# Shaping a minibinder against a phosphoglycerate mutase family protein

Our target was a phosphoglycerate mutase family protein from Oligoflexus sp., possibly a single domain of it. The site was a mostly helical surface, with leucines and a valine set among charged side chains.

The target sequence: MKKYLLLGLWLLAAKAYAFQTVFIVRHAEKQDDSKDPGLSLKGKSRALDLATHLKDAGVKAIYVTEYQRTQKTAEPLAEVLGIKPEMTDKDLAKFAAKLLADKSSDAALIVGHSNTVPDLVKALGVPVNWTIADTEFDRLIIVTLAKPAPVTTVLRY

The starting minibinder, 63 residues long: MDYNLSEEDARIVRRIAERIVELYSDERVAIREALYYVGESASEEIRAALEEEVRAVAARRRQ

None of these binders was made or tested, so every structure and outcome is a prediction.

At the start, the binder's helix 1 ran along target L41, L48 and T52, with binder R15 and R19 forming salt bridges to target D49. Helix 2 faced target K44, P76 and E79, and helix 3 reached target L41. Every mutation was in the binder, and each mutant was compared with the parent, meaning the best design up to that point.

## The L41 patch and the edges of the site

We began with I12->L in helix 1 and I46->L in helix 3. Both isoleucines rested on target L41, and I12 also touched K42. The mutant scored above the start and became the parent. The leucines kept those contacts, and binder D9 joined them at L41. A different branching pattern may have improved the fit, though the two mutations were not separated.

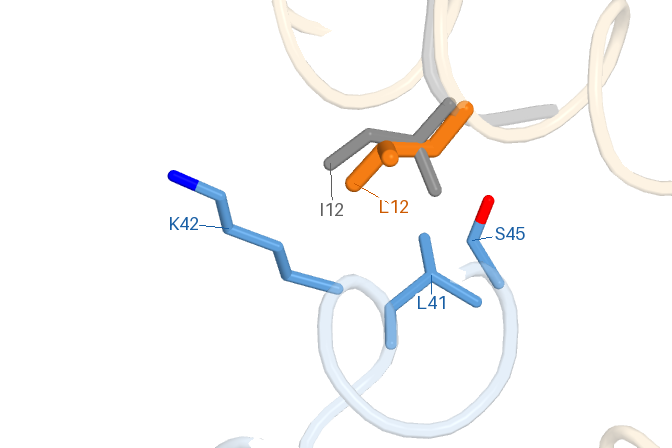
I12->L, with the old side chain gray, the new one orange, and target L41, K42 and S45 blue. The close-ups each come from a single predicted structure, whose polar contacts are dashed; the text follows the consensus of the predictions, so the two can differ.

Next came E8->Y in helix 1 and Y24->P in the following loop. E8 had only grazed target K42, as Y24 had target E79 and V80. Predicted affinity was far lower. No reliable bound arrangement emerged, leaving no contacts to interpret, but proline restricts the backbone and may have distorted the loop.

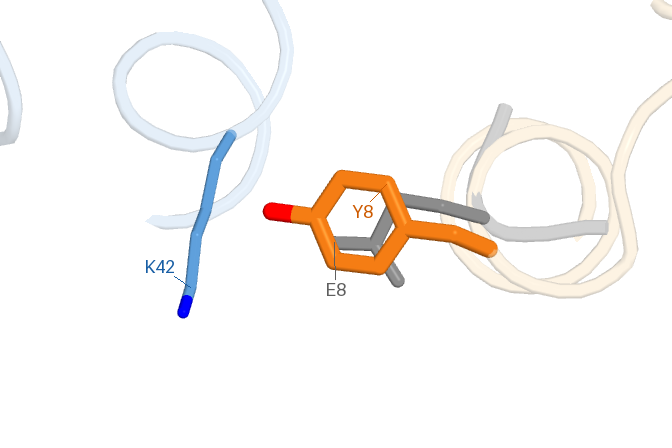
E8->Y beside target K42.

E22->Y in helix 1 was paired with Y37->S in helix 2. E22 had touched target T52, while Y37 lay against target K44, L48 and P76 and hydrogen-bonded to the K44 backbone. This mutant scored about level with the parent, which stayed. S37 made little contact, but Y22 added target K55 and binder Y36 hydrogen-bonded to target E75, so gains may have offset losses.

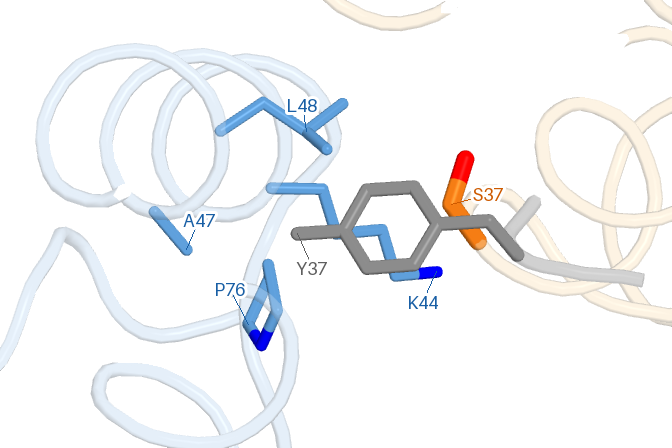
Y37->S among target K44, A47, L48 and P76.

What about E22->L, at that same T52 contact, with V38->H in helix 2, where the binder backbone hydrogen-bonded to target K44? It scored far below the parent. L22 made no lasting contact, and H38 leaned on K44 without the hydrogen bond. Binder Y37 shifted from target L48 toward K72 and E75, suggesting that helix 2 had been unseated.

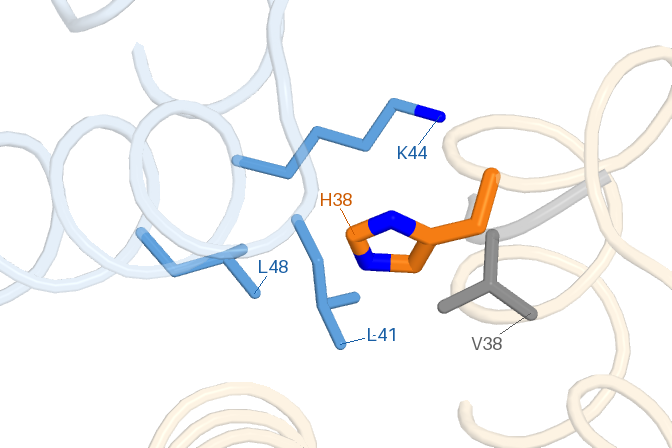
V38->H near target L41, K44 and L48.

E22->S and Y24->R changed the residue on target T52 and the one skimming target E79 and V80. Predicted affinity was lower. Both replacements made only faint contact, and binder L23, between them, came off target A51 and T52. Loosening that neighbor was a plausible cause.

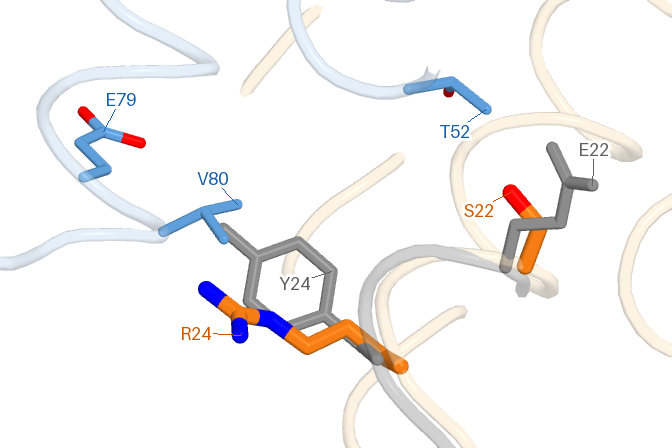
E22->S and Y24->R with target T52, E79 and V80.

## The center at L48 and the acidic flank

Then we had I16->M in helix 1 and E33->F in helix 2. I16 had covered target L41, S45 and L48, while E33 sat near the like charge of target E79. Predicted affinity was higher, and both mutations were carried forward. M16 kept the same partners, and F33 settled against target P76 and E79. Binder L23, Y24 and Y36 gained contacts with target K55, V80 and E75 respectively, though binder Y37 lost its bond to the K44 backbone. Relief of repulsion, methionine's flexibility, or both could have helped.

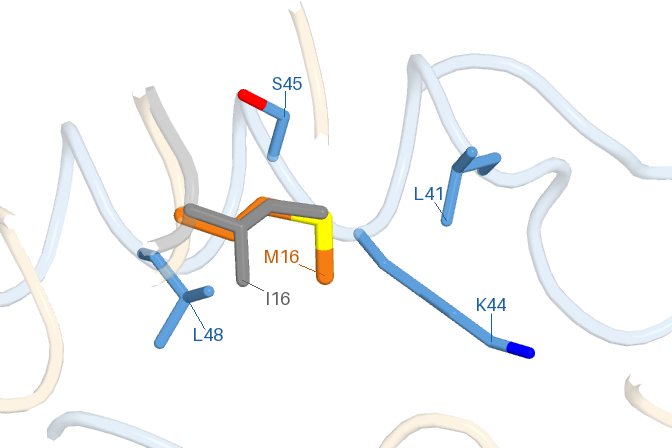
I16->M facing target L41, K44, S45 and L48.

In this parent, binder Y37 touched target K44, L48, E75 and P76 and hydrogen-bonded to the K72 backbone, while binder L46 touched target L41. Combining Y37->E with L46->W gave a mutant that scored far below it. E37 put a negative charge beside target E75. W46 still reached L41, but binder D9 and M16 no longer did. Repulsion and crowding were both reasonable suspects.

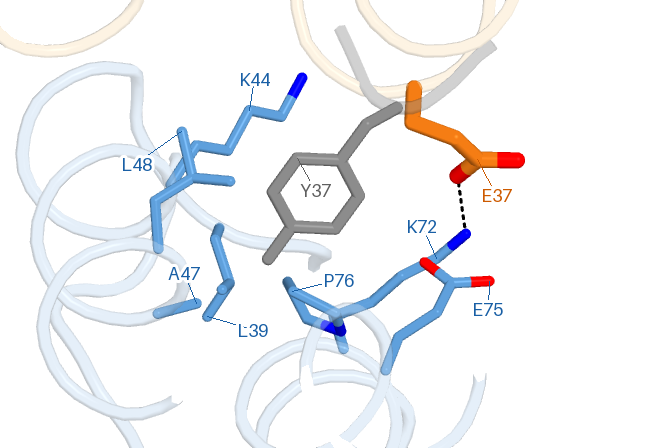
Y37->E amid target K44, L48, K72, E75 and P76.

L23->M and Y24->W altered the end of helix 1 and the loop. L23 had spanned target A51, T52, K55 and V80, sharing V80 with Y24. Predicted affinity was essentially unchanged, so the parent remained. M23 gave up K55 and W24 added target E79. Both probably remained hydrophobic enough to cover V80.

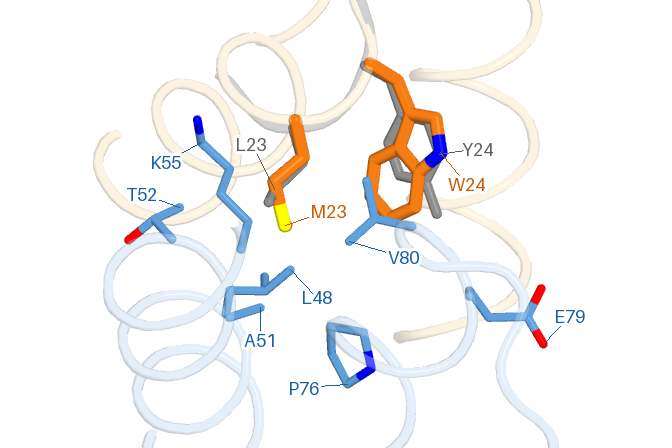
L23->M and Y24->W against target A51, T52, K55, E79 and V80.

I20->L in helix 1 and Y37->W replaced two residues that shared target L48. The mutant roughly tied with the parent and was not kept. L20 held L48, and W37 spread onto target A47 and formed hydrogen bonds with K44, while binder L23 lost target T52. Notice that the bigger ring's added contacts came with no net gain.

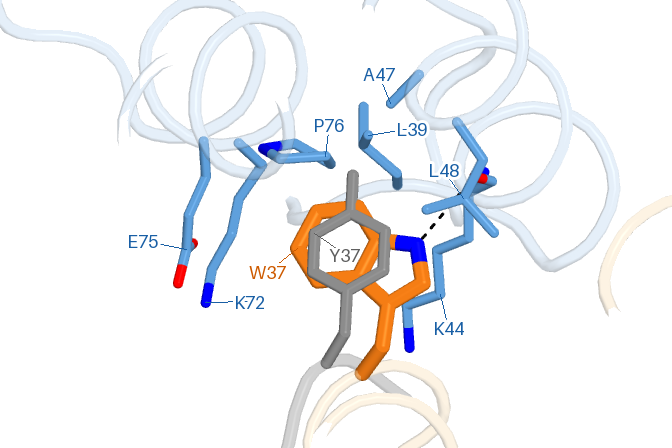
Y37->W surrounded by target K44, A47, L48, K72, E75 and P76.

## The two ends, L41 and V80

L12->M and L46->E replaced both leucines on target L41, the first of which also touched K42. Here the mutant scored below the parent. M12 kept its partners and added target S45, whereas E46 had no stable contact. The likelier cost was exchanging a hydrophobic side chain for a charge beside the target's leucine.

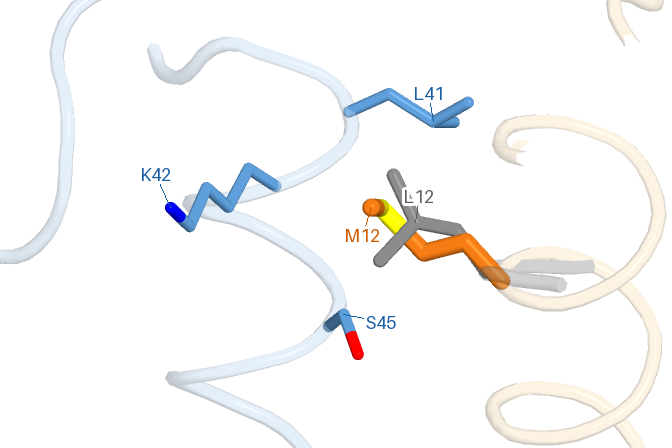
L12->M beside target L41, K42 and S45.

L12->F came with L23->N, changing the contact with target L41 and K42 at one end and with A51, T52, K55 and V80 at the other. Predicted affinity came out much lower. F12 added target S45. N23 hydrogen-bonded to K55 and touched V80 but left A51 and T52, and binder E22 lost T52 too. A polar bond was apparently a poor exchange for leucine's packing, although F12 could have contributed.

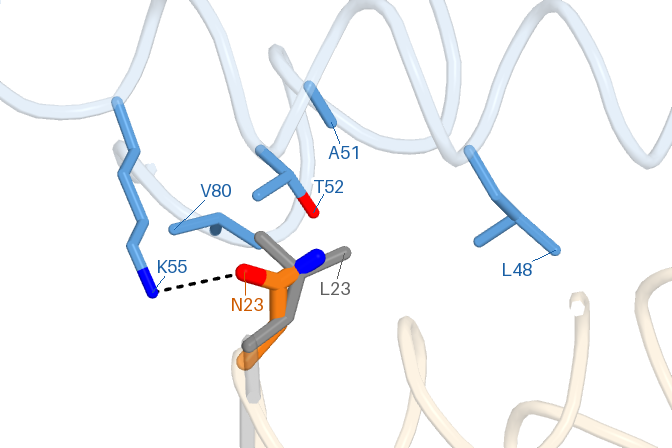
L23->N facing target A51, T52, K55 and V80.

V38->L and L46->I returned us to the backbone bond with target K44 and the contact with target L41. The result was on a par with the parent, which was retained. Both interactions survived, suggesting that these positions accepted modest changes in aliphatic shape.

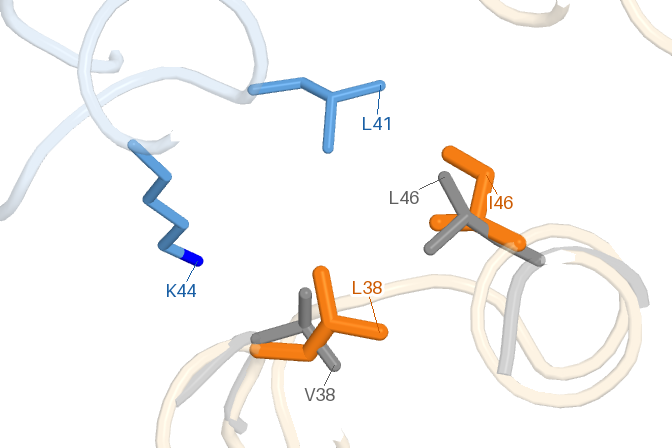
V38->L and L46->I with target L41 and K44.

L46->I, on target L41, appeared again with Y24->F, on target V80. Predicted affinity hardly moved, and neither was adopted. I46 held L41, F24 touched target E79 and V80, and binder Y37 slipped off target L48. The hydroxyl of Y24 seemed dispensable.

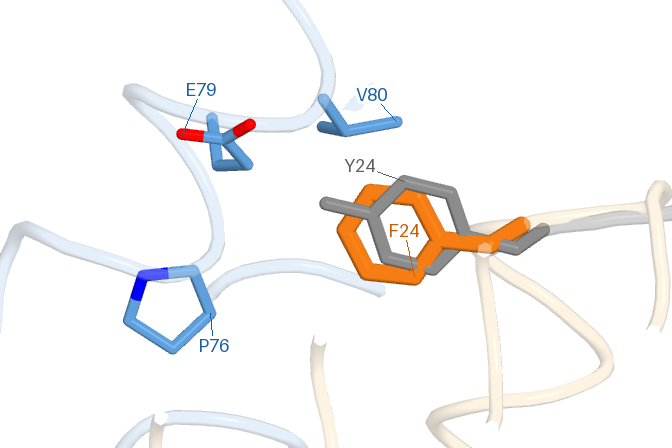
Y24->F near target P76, E79 and V80.

Y24->F was also combined with L12->Y, where leucine had touched target L41 and K42. This mutant scored about the same as the parent and did not replace it. Y12 added target S45, and F24 again added E79 to V80. So binder position 12 could apparently house a ring, which pointed toward L23->N as the main cause of that earlier drop.

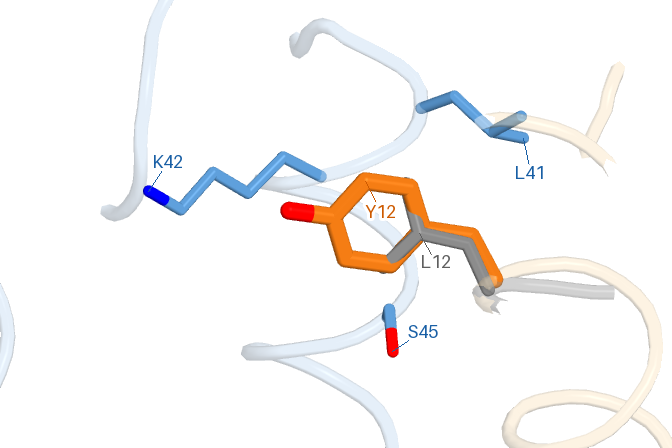
L12->Y alongside target L41, K42 and S45.

## Around D49, K44 and E79

R15->Y and V38->R changed the residues making a salt bridge to target D49 and a backbone bond to target K44. The pair scored far below the parent. Y15 hydrogen-bonded to D49, but the salt bridges from binder positions 15 and 19 were both gone, and binder R19 and E22 left target T52. R38 found no steady partner. Lost charge pairing and a positive charge near K44 could each have hurt.

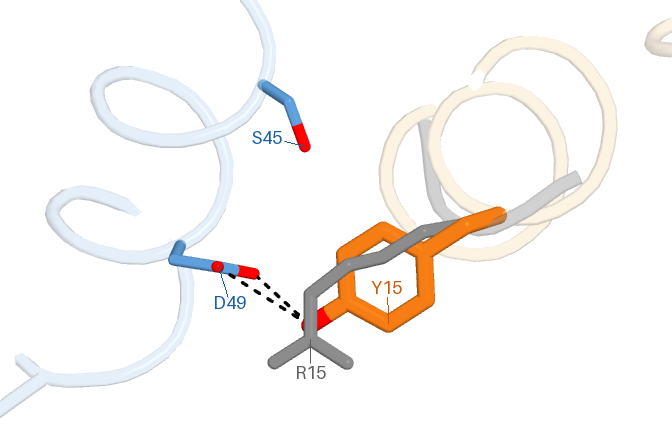
R15->Y next to target S45 and D49.

With I20->V and F33->R, the contacts in play were target L48 for the first and P76 and E79 for the second. Predicted affinity stayed about level, leaving the parent in place. V20 held L48, while R33 only brushed E79, and binder L23 and Y37 shed some contacts. Perhaps avoiding a negative charge at binder position 33 mattered more than having a ring.

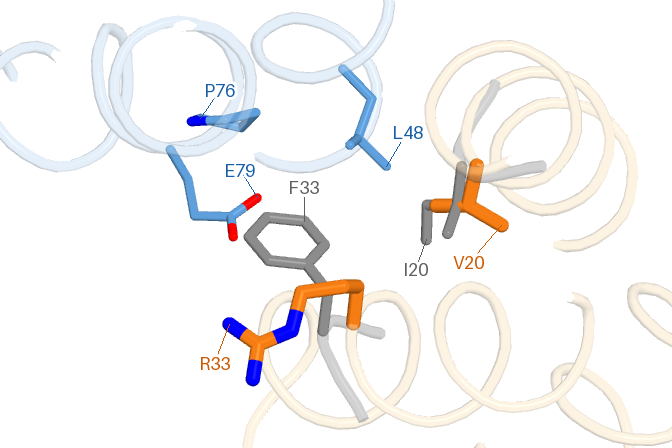
F33->R and I20->V with target L48, P76 and E79.

L12->I restored the original residue on target L41 and K42, and M16->T shortened the one spanning target L41, S45 and L48. The parent's predicted affinity was higher than this mutant's. I12 kept its contacts, but T16 reached only L48, and binder V38 lost its bond to target K44. Threonine was probably too short, though the reversion may also have cost something.

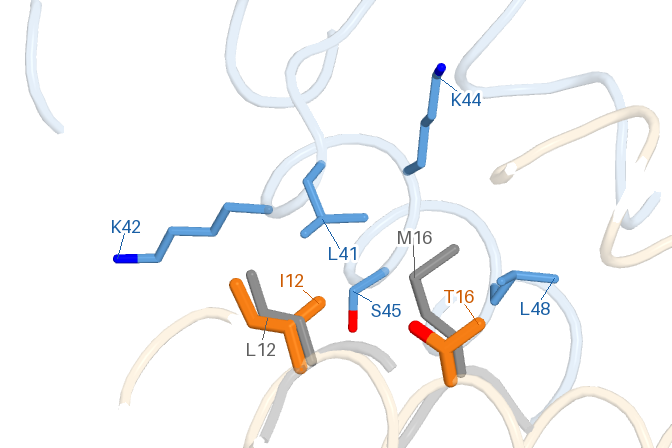
L12->I and M16->T along target L41, K42, K44, S45 and L48.

Y36->K and Y37->F changed adjacent helix 2 tyrosines, hydrogen-bonded respectively to target E75 and the K72 backbone. The mutant scored roughly even with the parent and was set aside. K36 formed a salt bridge with target E79, and F37 kept the ring's packing. Both hydrogen bonds disappeared, as did the one from binder V38 to target K44, so either they mattered little or the bridge compensated.

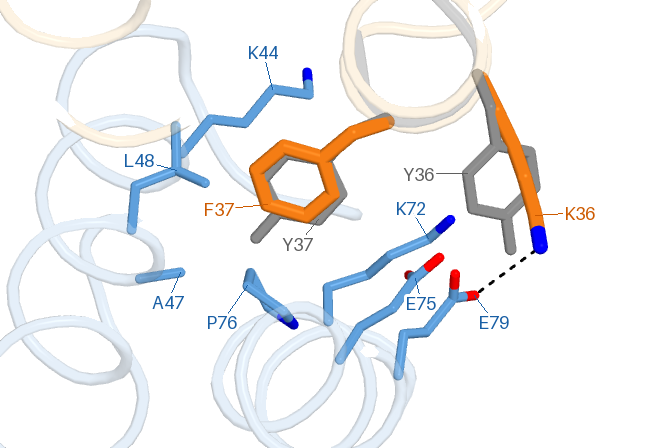
Y37->F and Y36->K among target K44, L48, K72, E75, P76 and E79.

## The interface as a whole

The best design carried I12->L, I16->M, E33->F and I46->L. It scored above the start, and its interface was predicted with confidence.

Its sequence: MDYNLSEEDARLVRRMAERIVELYSDERVAIRFALYYVGESASEELRAALEEEVRAVAARRRQ

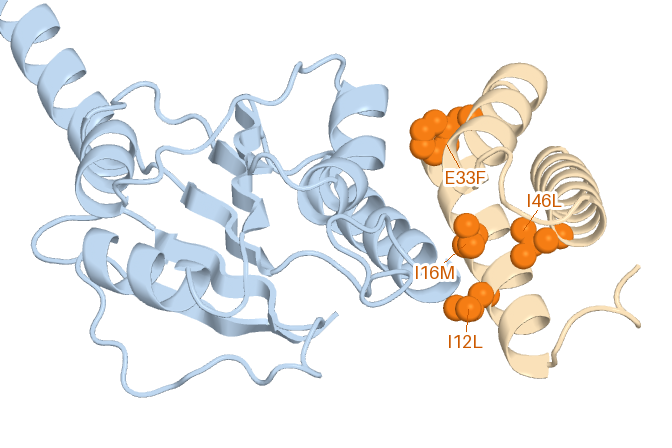
The final complex, with the target pale blue, the binder pale orange and the mutated side chains as orange spheres.

So what did this target want? Mutations came in pairs, so the role of each position remained an inference. The predictions favored a hydrophobic stripe on the binder: leucine at 12 and leucine or isoleucine at 46 around target L41, a long nonpolar side chain at 16 reaching from L41 to L48, and an aliphatic one at 20. Toward target T52 and V80, they favored leucine or methionine at binder position 23 and an aromatic ring at 24.

Beside that stripe, they favored keeping binder R15 and R19 opposite target D49. On helix 2, phenylalanine or arginine suited position 33, and valine or leucine suited 38. A ring at 37 gave broad contact, although serine was tolerated in one pairing. The changes to avoid, by these predictions, were acids facing target E75 or E79, a charge at binder position 46, short polar residues at 16 or 23, histidine or arginine at 38, and proline or arginine at 24.